# Designing a minibinder for a pyruvate kinase C-terminal domain protein

The target is a pyruvate kinase C-terminal domain-containing protein from Clostridia.

Target sequence: MITFENSGQDNTNRALELAVERGKELGVTDYIVASNNGDTALILADLLKDQEANINCVTHHVGFKEPGQDEMSQENREKLSNQGISVLTTTHLFANIERAVTNEFGGLYPGGIVSATLRCFGQGVKVTFEISTMALDAGLIPYGKKVIAIGGSGRGADSAVVITPAHGKDFFKTSLHEIICKPAL

Starting binder: HDEERASAAREFERVARRFRKLIKKFRKANKKRGDGDGDDAADFLIAIMLFFFDKIMFQQFQNAF

Predicted starting complex, target first:
Amino acid sequence: MITFENSGQDNTNRALELAVERGKELGVTDYIVASNNGDTALILADLLKDQEANINCVTHHVGFKEPGQDEMSQENREKLSNQGISVLTTTHLFANIERAVTNEFGGLYPGGIVSATLRCFGQGVKVTFEISTMALDAGLIPYGKKVIAIGGSGRGADSAVVITPAHGKDFFKTSLHEIICKPAL
Amino acid sequence: HDEERASAAREFERVARRFRKLIKKFRKANKKRGDGDGDDAADFLIAIMLFFFDKIMFQQFQNAF
């Protein structure tokens, strides 16, 4: 496990290099990356250009910042599509109806509890569980196989894991095989 | 090697300390709400947190060590 001194986007290139290197060592070809505007996914694609890879980009839901706003430009959606990268823009695993309940009534609910527990490993590690489950439920990755998931604490990447996700309804069957890198606590 | 295992073990101990703090914070918040029905719901959620956290940590030791 490689740890970074600080969290955040300054780690993006190193986190992606470590993820790709480990994927090659393990024979993992399925990649999921959190990339709201697509920039991190494009860097990942460049690093994987000479090998077989199924690359999936998970964005914020439409309306995350402003009602009806898509944070990814049409230009970047086309760039990703032209490189065969799937883009998933949909409802988040942990922060949807439960967010609405919390906003209206306060409180902490089962999805929020799971999310808070995962954030004990860091925000980027929590994101890796979330996006891999979302990608599996969307049919973008095969069931029961190891994948590489890449997350961050904002823009870019600072965390990468080897994970076998379960469907959201079976979330506790998820297997975290390895934390490749993360910010030190 | 032993240095890499020791470094990983120290990081996971920091994670475990962070989790214990989370549990204490959650218990304190629910104690302030202050009745038996609230205590049962909080205990159930704490059991879920403990189950899930312990499962993840066990996976790391089984695979890393």

All structures and binding effects here are model predictions, not experimental findings.

## The binder's two helices

Q: What do E11N in the first helix and M49V in the second do to the starting binder?

A: Predicted binding is weaker. Binder Glu11 forms a salt bridge with target Lys182 and a hydrogen bond to the target's Leu185 backbone. The shorter, neutral Asn11 loses both, though it hydrogen-bonds to Lys182. Position 49 shifts from target Ile113 to Thr117. Either swap could be responsible, and the start remains the running best.

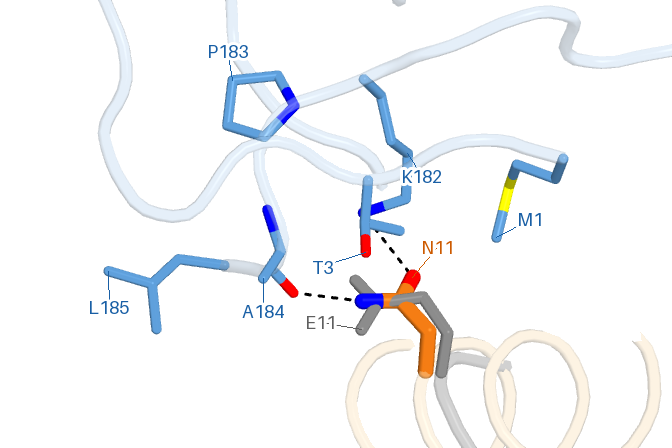
E11N near target Met1, Lys182 and Leu185, with the old side chain gray, the new one orange and target residues blue. Only one of the repeated predictions is pictured each time, with dashes for its possible hydrogen bonds; some don't hold up in repeat predictions, and the text doesn't count them.

Q: How do L45V and K55Q, both in the second helix, fare?

A: Computed binding goes down sharply. The smaller Val45 keeps target Ile113 but no longer reaches Pro110. Gln55 drops lysine's hydrogen bond to the target's Phe172 backbone, and binder Gln60 lets go of target Leu176, suggesting a looser fit along the helix.

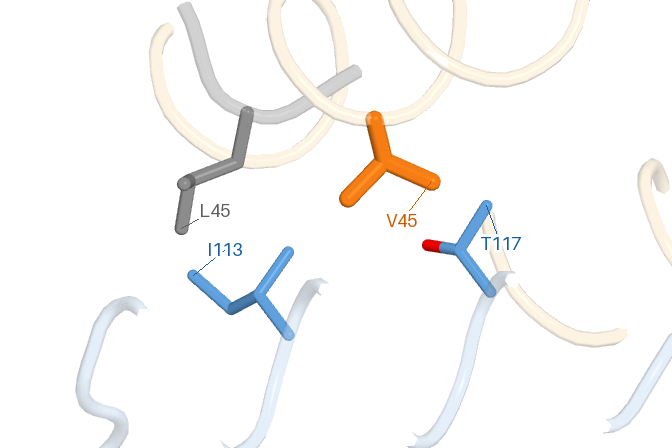
L45V beside target Ile113 and Thr117, with the old binder laid onto the new pose.

Q: What about F19I with M49W?

A: This variant is far less likely to bind, by the model. Ile19 retains phenylalanine's contacts with target Thr117 and Cys120. Trp49 leaves target Ile113 for Thr117 and Leu118, while binder Phe52 loses Leu118, so the bulky indole may be crowding its neighbor.

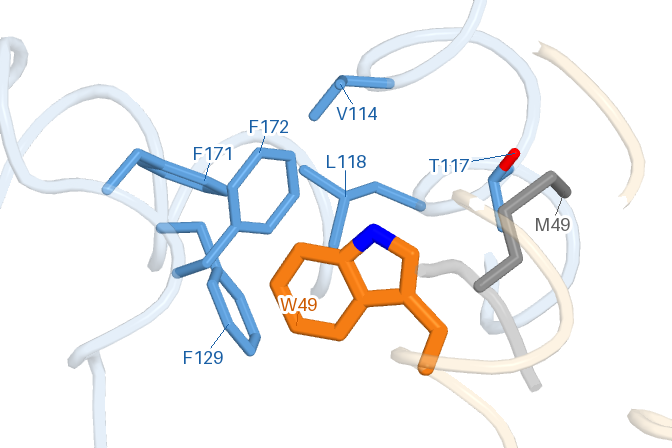
M49W among target Thr117, Leu118 and Phe172, with the old binder laid onto the new pose.

Q: Does putting isoleucine in each helix, with R18I and F51I, matter?

A: Predicted binding is about the same, so neither swap is kept. Ile18 meets target Cys120 and Leu185 as arginine does, suggesting that the charge is dispensable. Position 51 loses target Phe172, perhaps offset by new hydrogen bonds from binder Lys55 and Gln60 to the target backbone.

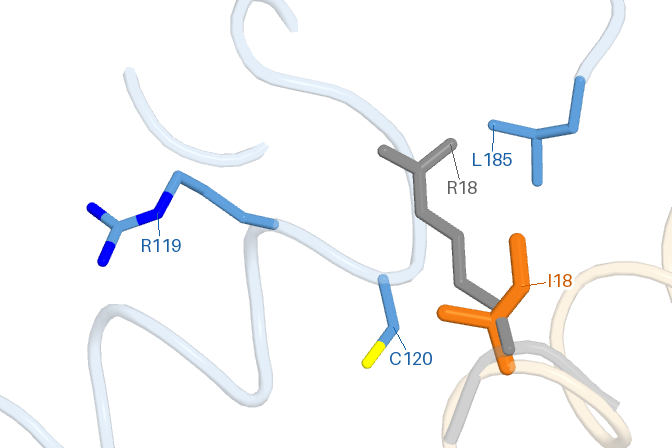
R18I beside target Arg119, Cys120 and Leu185.

## Around target Cys120 and Phe121

Q: What follows from E11D and I56K?

A: The pair is predicted to weaken binding greatly. No reliable bound arrangement emerges, so there are no new contacts to interpret. Plausibly, lysine's charge is unwelcome where Ile56 rests against target Phe121, and the shorter aspartate reaches target Lys182 less easily.

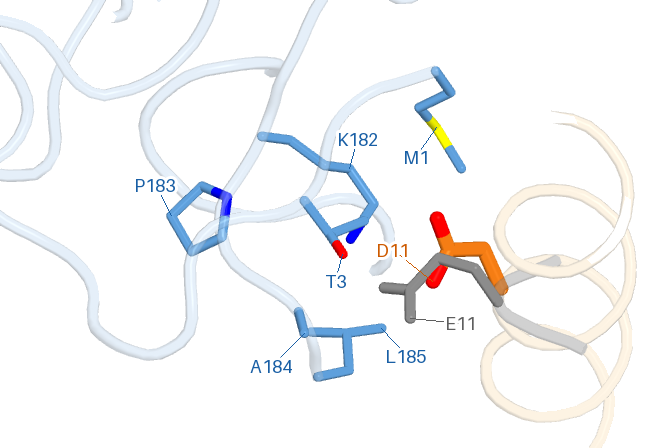
E11D near target Lys182 and Leu185, with the variant laid onto the earlier design's pose.

Q: Suppose the first helix's side chains shrink, with V15A and F19V?

A: Computed binding hardly moves, and the running best stands. Ala15 retains only target Phe121, and Val19 only target Cys120. Binder Met49 now touches target Thr117, and binder Arg14 hydrogen-bonds to the target's Leu185 backbone, which may compensate.

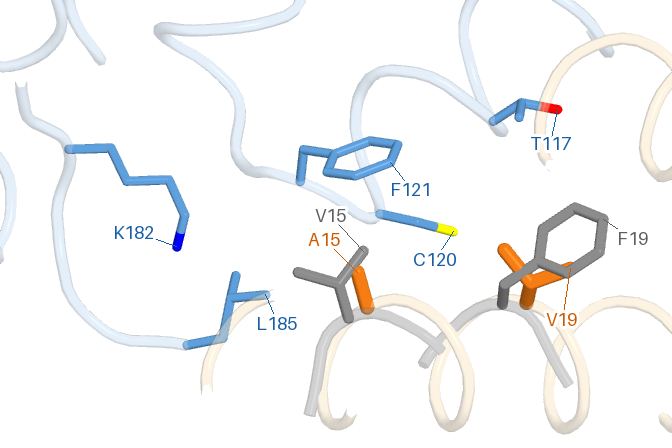
V15A and F19V facing target Thr117, Cys120 and Phe121.

Q: Where do I56L and Q60E, late in the second helix, take the design?

A: They are predicted to diminish binding. Leu56 adds target Phe129 to Phe121. Glu60 reaches target Glu178 and Ile179, moving its backbone hydrogen bond from Leu176 to Ile179, while binder Phe12 loses Ile179. Placing an acid beside Glu178 may cost more than the added contacts return.

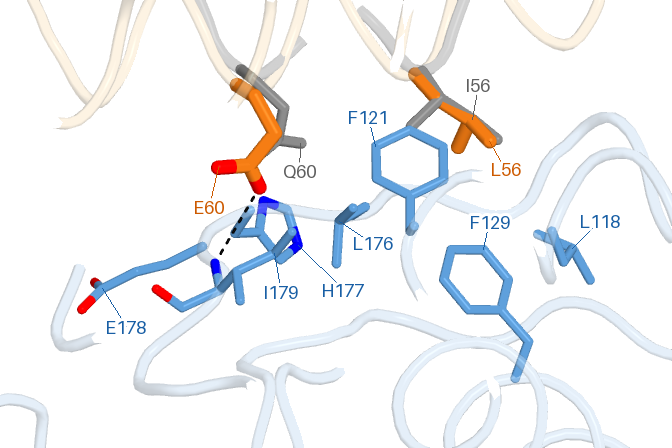
I56L and Q60E near target Phe121, Phe129, Leu176 and Glu178.

Q: What happens with the larger side chains of F26W and M49F?

A: Predicted binding is much weaker. Trp26 keeps target Leu108 but loses Ile113, which Phe49 also leaves for target Thr117 and Phe121. Farther off, binder Phe12 loses target Met1 and Ile179, hinting that the bulk shifts how the helices sit.

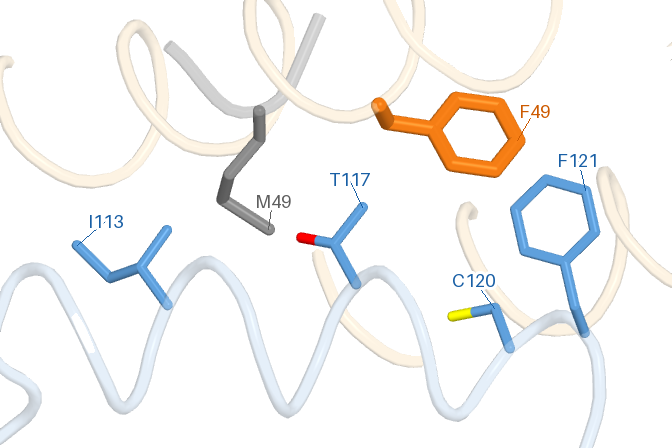
M49F among target Ile113, Thr117 and Phe121.

Q: And if Q60E is paired with F19Y?

A: Computed binding falls steeply. Glu60 again lies against target Glu178, and binder Phe12 again loses target Ile179. Tyr19 keeps target Thr117 and Cys120, though its hydroxyl may be costly to bury. The recurring pattern casts suspicion on Glu60 without isolating it.

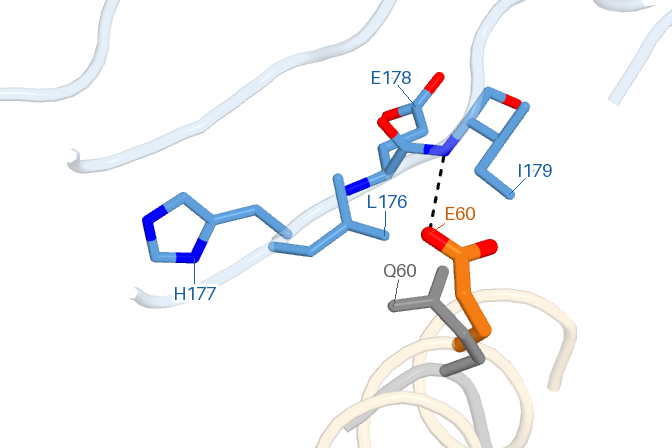
Q60E beside target Leu176, Glu178 and Ile179.

## The target's chain ends and Phe172 patch

Q: What comes of A8T, early in the first helix, and F52L, midway along the second?

A: The variant is more likely to bind, by the model, and becomes the running best with both swaps. Thr8 rests against target Met1, which alanine only grazes. Leu52 gives up target Phe129 but keeps Val114, Thr117, Leu118, Phe171 and Phe172. Leucine may fit this hydrophobic patch more comfortably, though either swap could supply the gain.

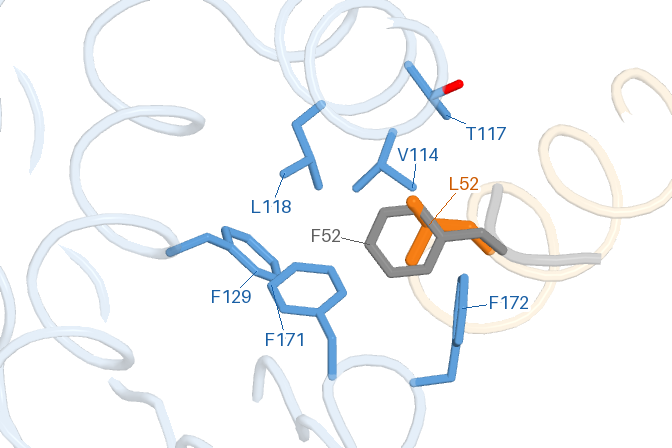
F52L among target Val114, Leu118, Phe129 and Phe172.

Q: On this new background, what do E11Q and F51Y do?

A: Predicted binding is essentially unchanged, and neither is retained. Gln11 replaces the salt bridge to target Lys182 with a hydrogen bond and still bonds to the target's Leu185 backbone, so reach may matter more than charge. Tyr51 meets target Phe172 as phenylalanine does.

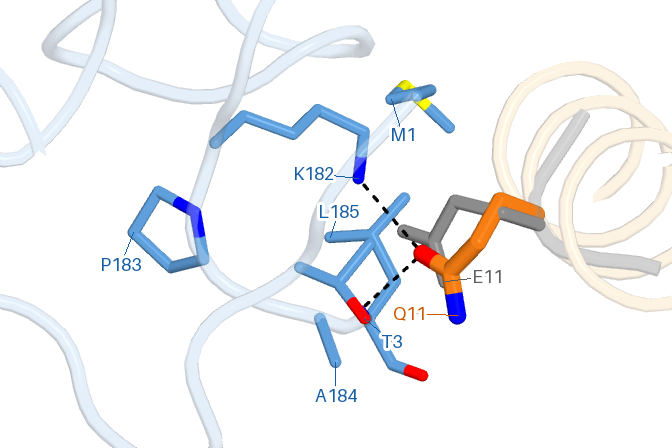
E11Q near target Met1, Lys182 and Leu185.

Q: How about L45Y and N63P, far apart on the second helix?

A: The model finds binding about as likely, so the running best stays. Tyr45 preserves leucine's contacts with target Pro110 and Ile113. Pro63 loses asparagine's hydrogen bond to the target's His177 backbone, suggesting that this bond near the binder's end contributes little.

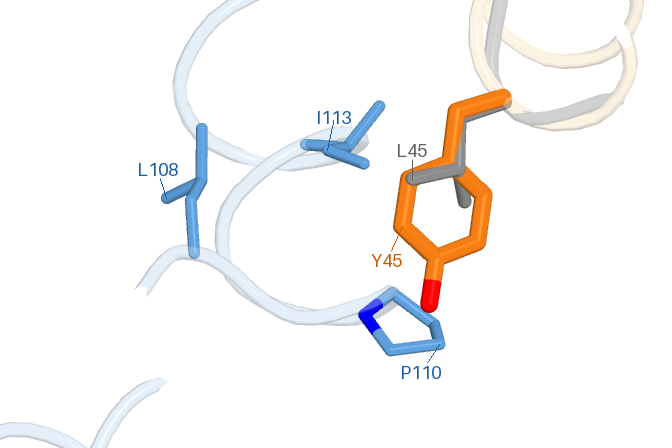
L45Y beside target Leu108, Pro110 and Ile113.

Q: What if F51Y comes with T8S?

A: Computed binding stays about level, and neither swap is adopted. Tyr51 again lies against target Phe172, while Ser8, lacking threonine's methyl group, only brushes target Met1. That contact thus seems minor, pointing indirectly to F52L for the earlier gain.

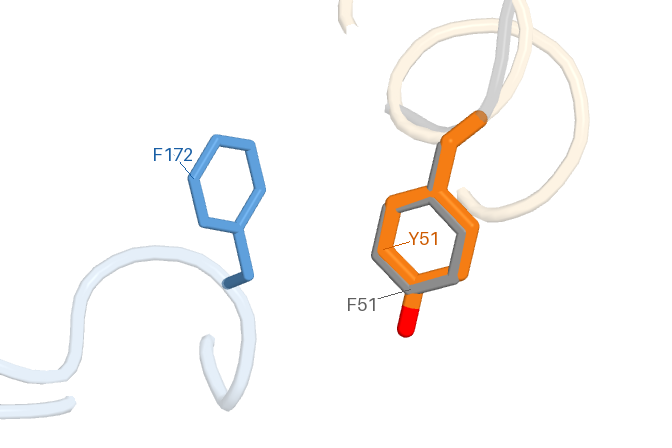
F51Y against target Phe172.

## Along the target from Pro110 to Cys120

Q: What is the effect of A41Y and M49A, which enlarge one second-helix side chain and shrink another?

A: They are predicted to strengthen binding, and both join the running best. Ala49 still touches target Ile113 despite its size. Tyr41 skims target Leu108, Tyr109 and Pro110, where alanine has no lasting contact, and binder Leu45 gains Tyr109. Less bulk at 49 may let the helix settle, but the swaps' contributions cannot be separated.

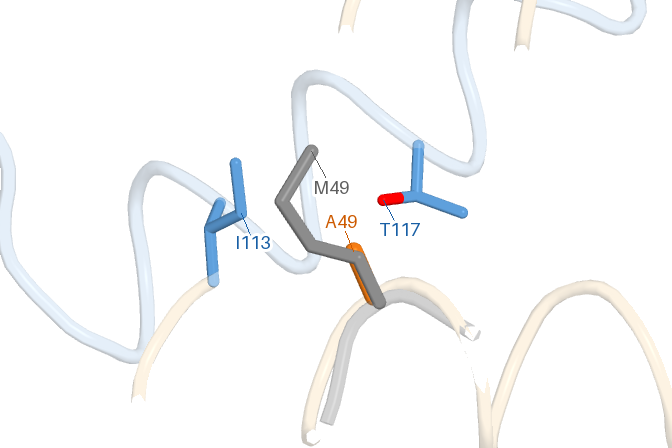
M49A near target Ile113 and Thr117.

Q: From there, how do L45F and A49V fare?

A: Binding is much less likely, by the model. Phe45 retains target Pro110 but loses Tyr109 and Ile113. Val49 adds target Val114 and Thr117, exactly the contacts binder Leu52 loses. Since tyrosine is tolerated at 45 on the earlier background, crowding by the branched valine is a plausible, unproven cause.

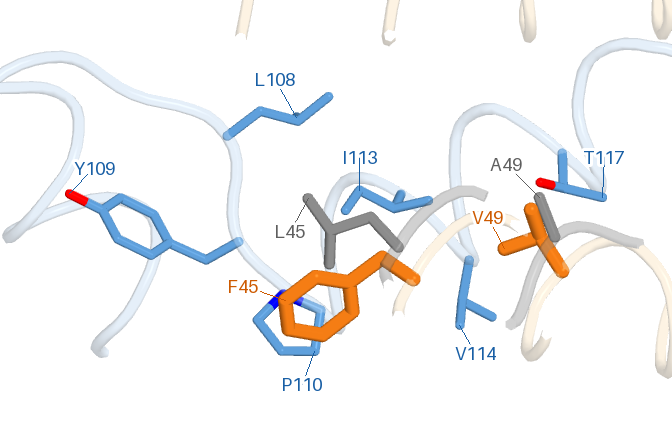
L45F and A49V along target Pro110, Ile113, Val114 and Thr117.

Q: What results from the more polar L22T alongside the less polar K55M?

A: Predicted binding changes little, and the running best holds. Thr22 keeps target Cys120 but loses Ala116. Met55 trades the backbone hydrogen bond for nonpolar contact with target Phe172, while binder Gln59 gains a hydrogen bond to the target's Thr174 backbone. These changes may cancel.

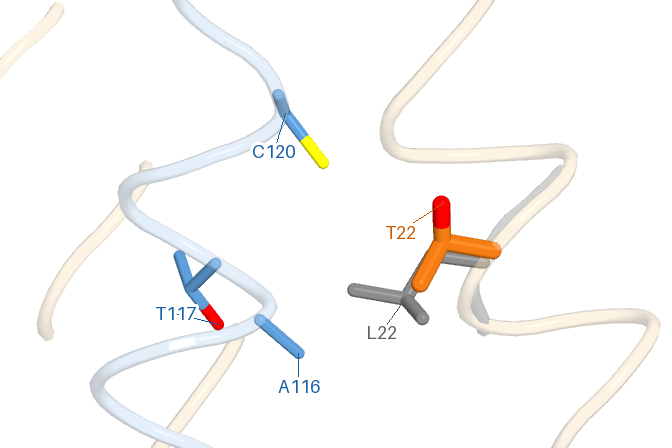
L22T beside target Ala116, Thr117 and Cys120.

Q: And what of F19L and L22M, a turn apart in the first helix?

A: Computed binding is much the same, so neither is carried forward. Leu19 loses target Thr117, Met22 adds target Ile113, and both keep target Cys120. This stretch appears to accept varied side-chain shapes.

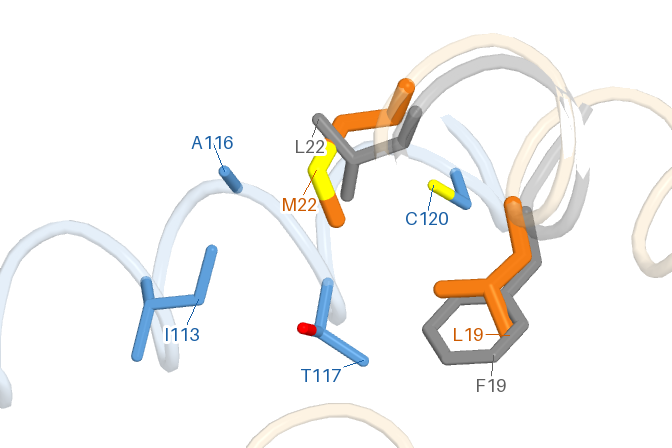
F19L and L22M facing target Ile113, Ala116, Thr117 and Cys120.

## The whole interface

The best design overall carries A8T, A41Y, M49A and F52L. Its interface is confidently modelled, and its predicted binding is stronger than the start's.

Final binder: HDEERASTAREFERVARRFRKLIKKFRKANKKRGDGDGDDYADFLIAIALFLFDKIMFQQFQNAF

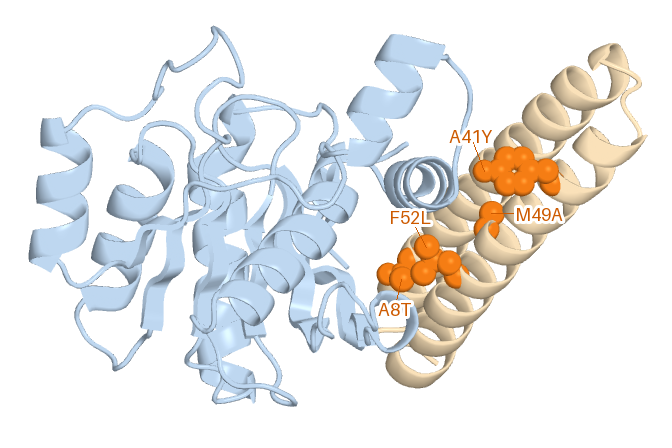
The final complex, with the target pale blue, the binder pale orange and side chains that differ from the start as orange spheres.

The predictions favor a hydrophobic second helix with modest side chains at its center: binder Ala49 against target Ile113, and binder Leu52 among target Val114, Leu118 and Phe172. Around them, the best design has Tyr41 and Leu45 near target Pro110, and Phe53, Ile56 and Met57 covering target Phe121.

At the edges, they favor long polar side chains: glutamate or glutamine at binder position 11, reaching target Lys182, and glutamine at 60, bonding to the target's Leu176 backbone. Binder positions 8, 15, 18, 22, 51 and 63 appear forgiving, and 19 accepts valine or leucine.

Because every variant pairs two swaps, the warnings are tentative. The predictions argue against aromatic or branched side chains at binder position 49, shorter ones at 11, lysine at 56, glutamate at 60, and the pairing of L45V with K55Q.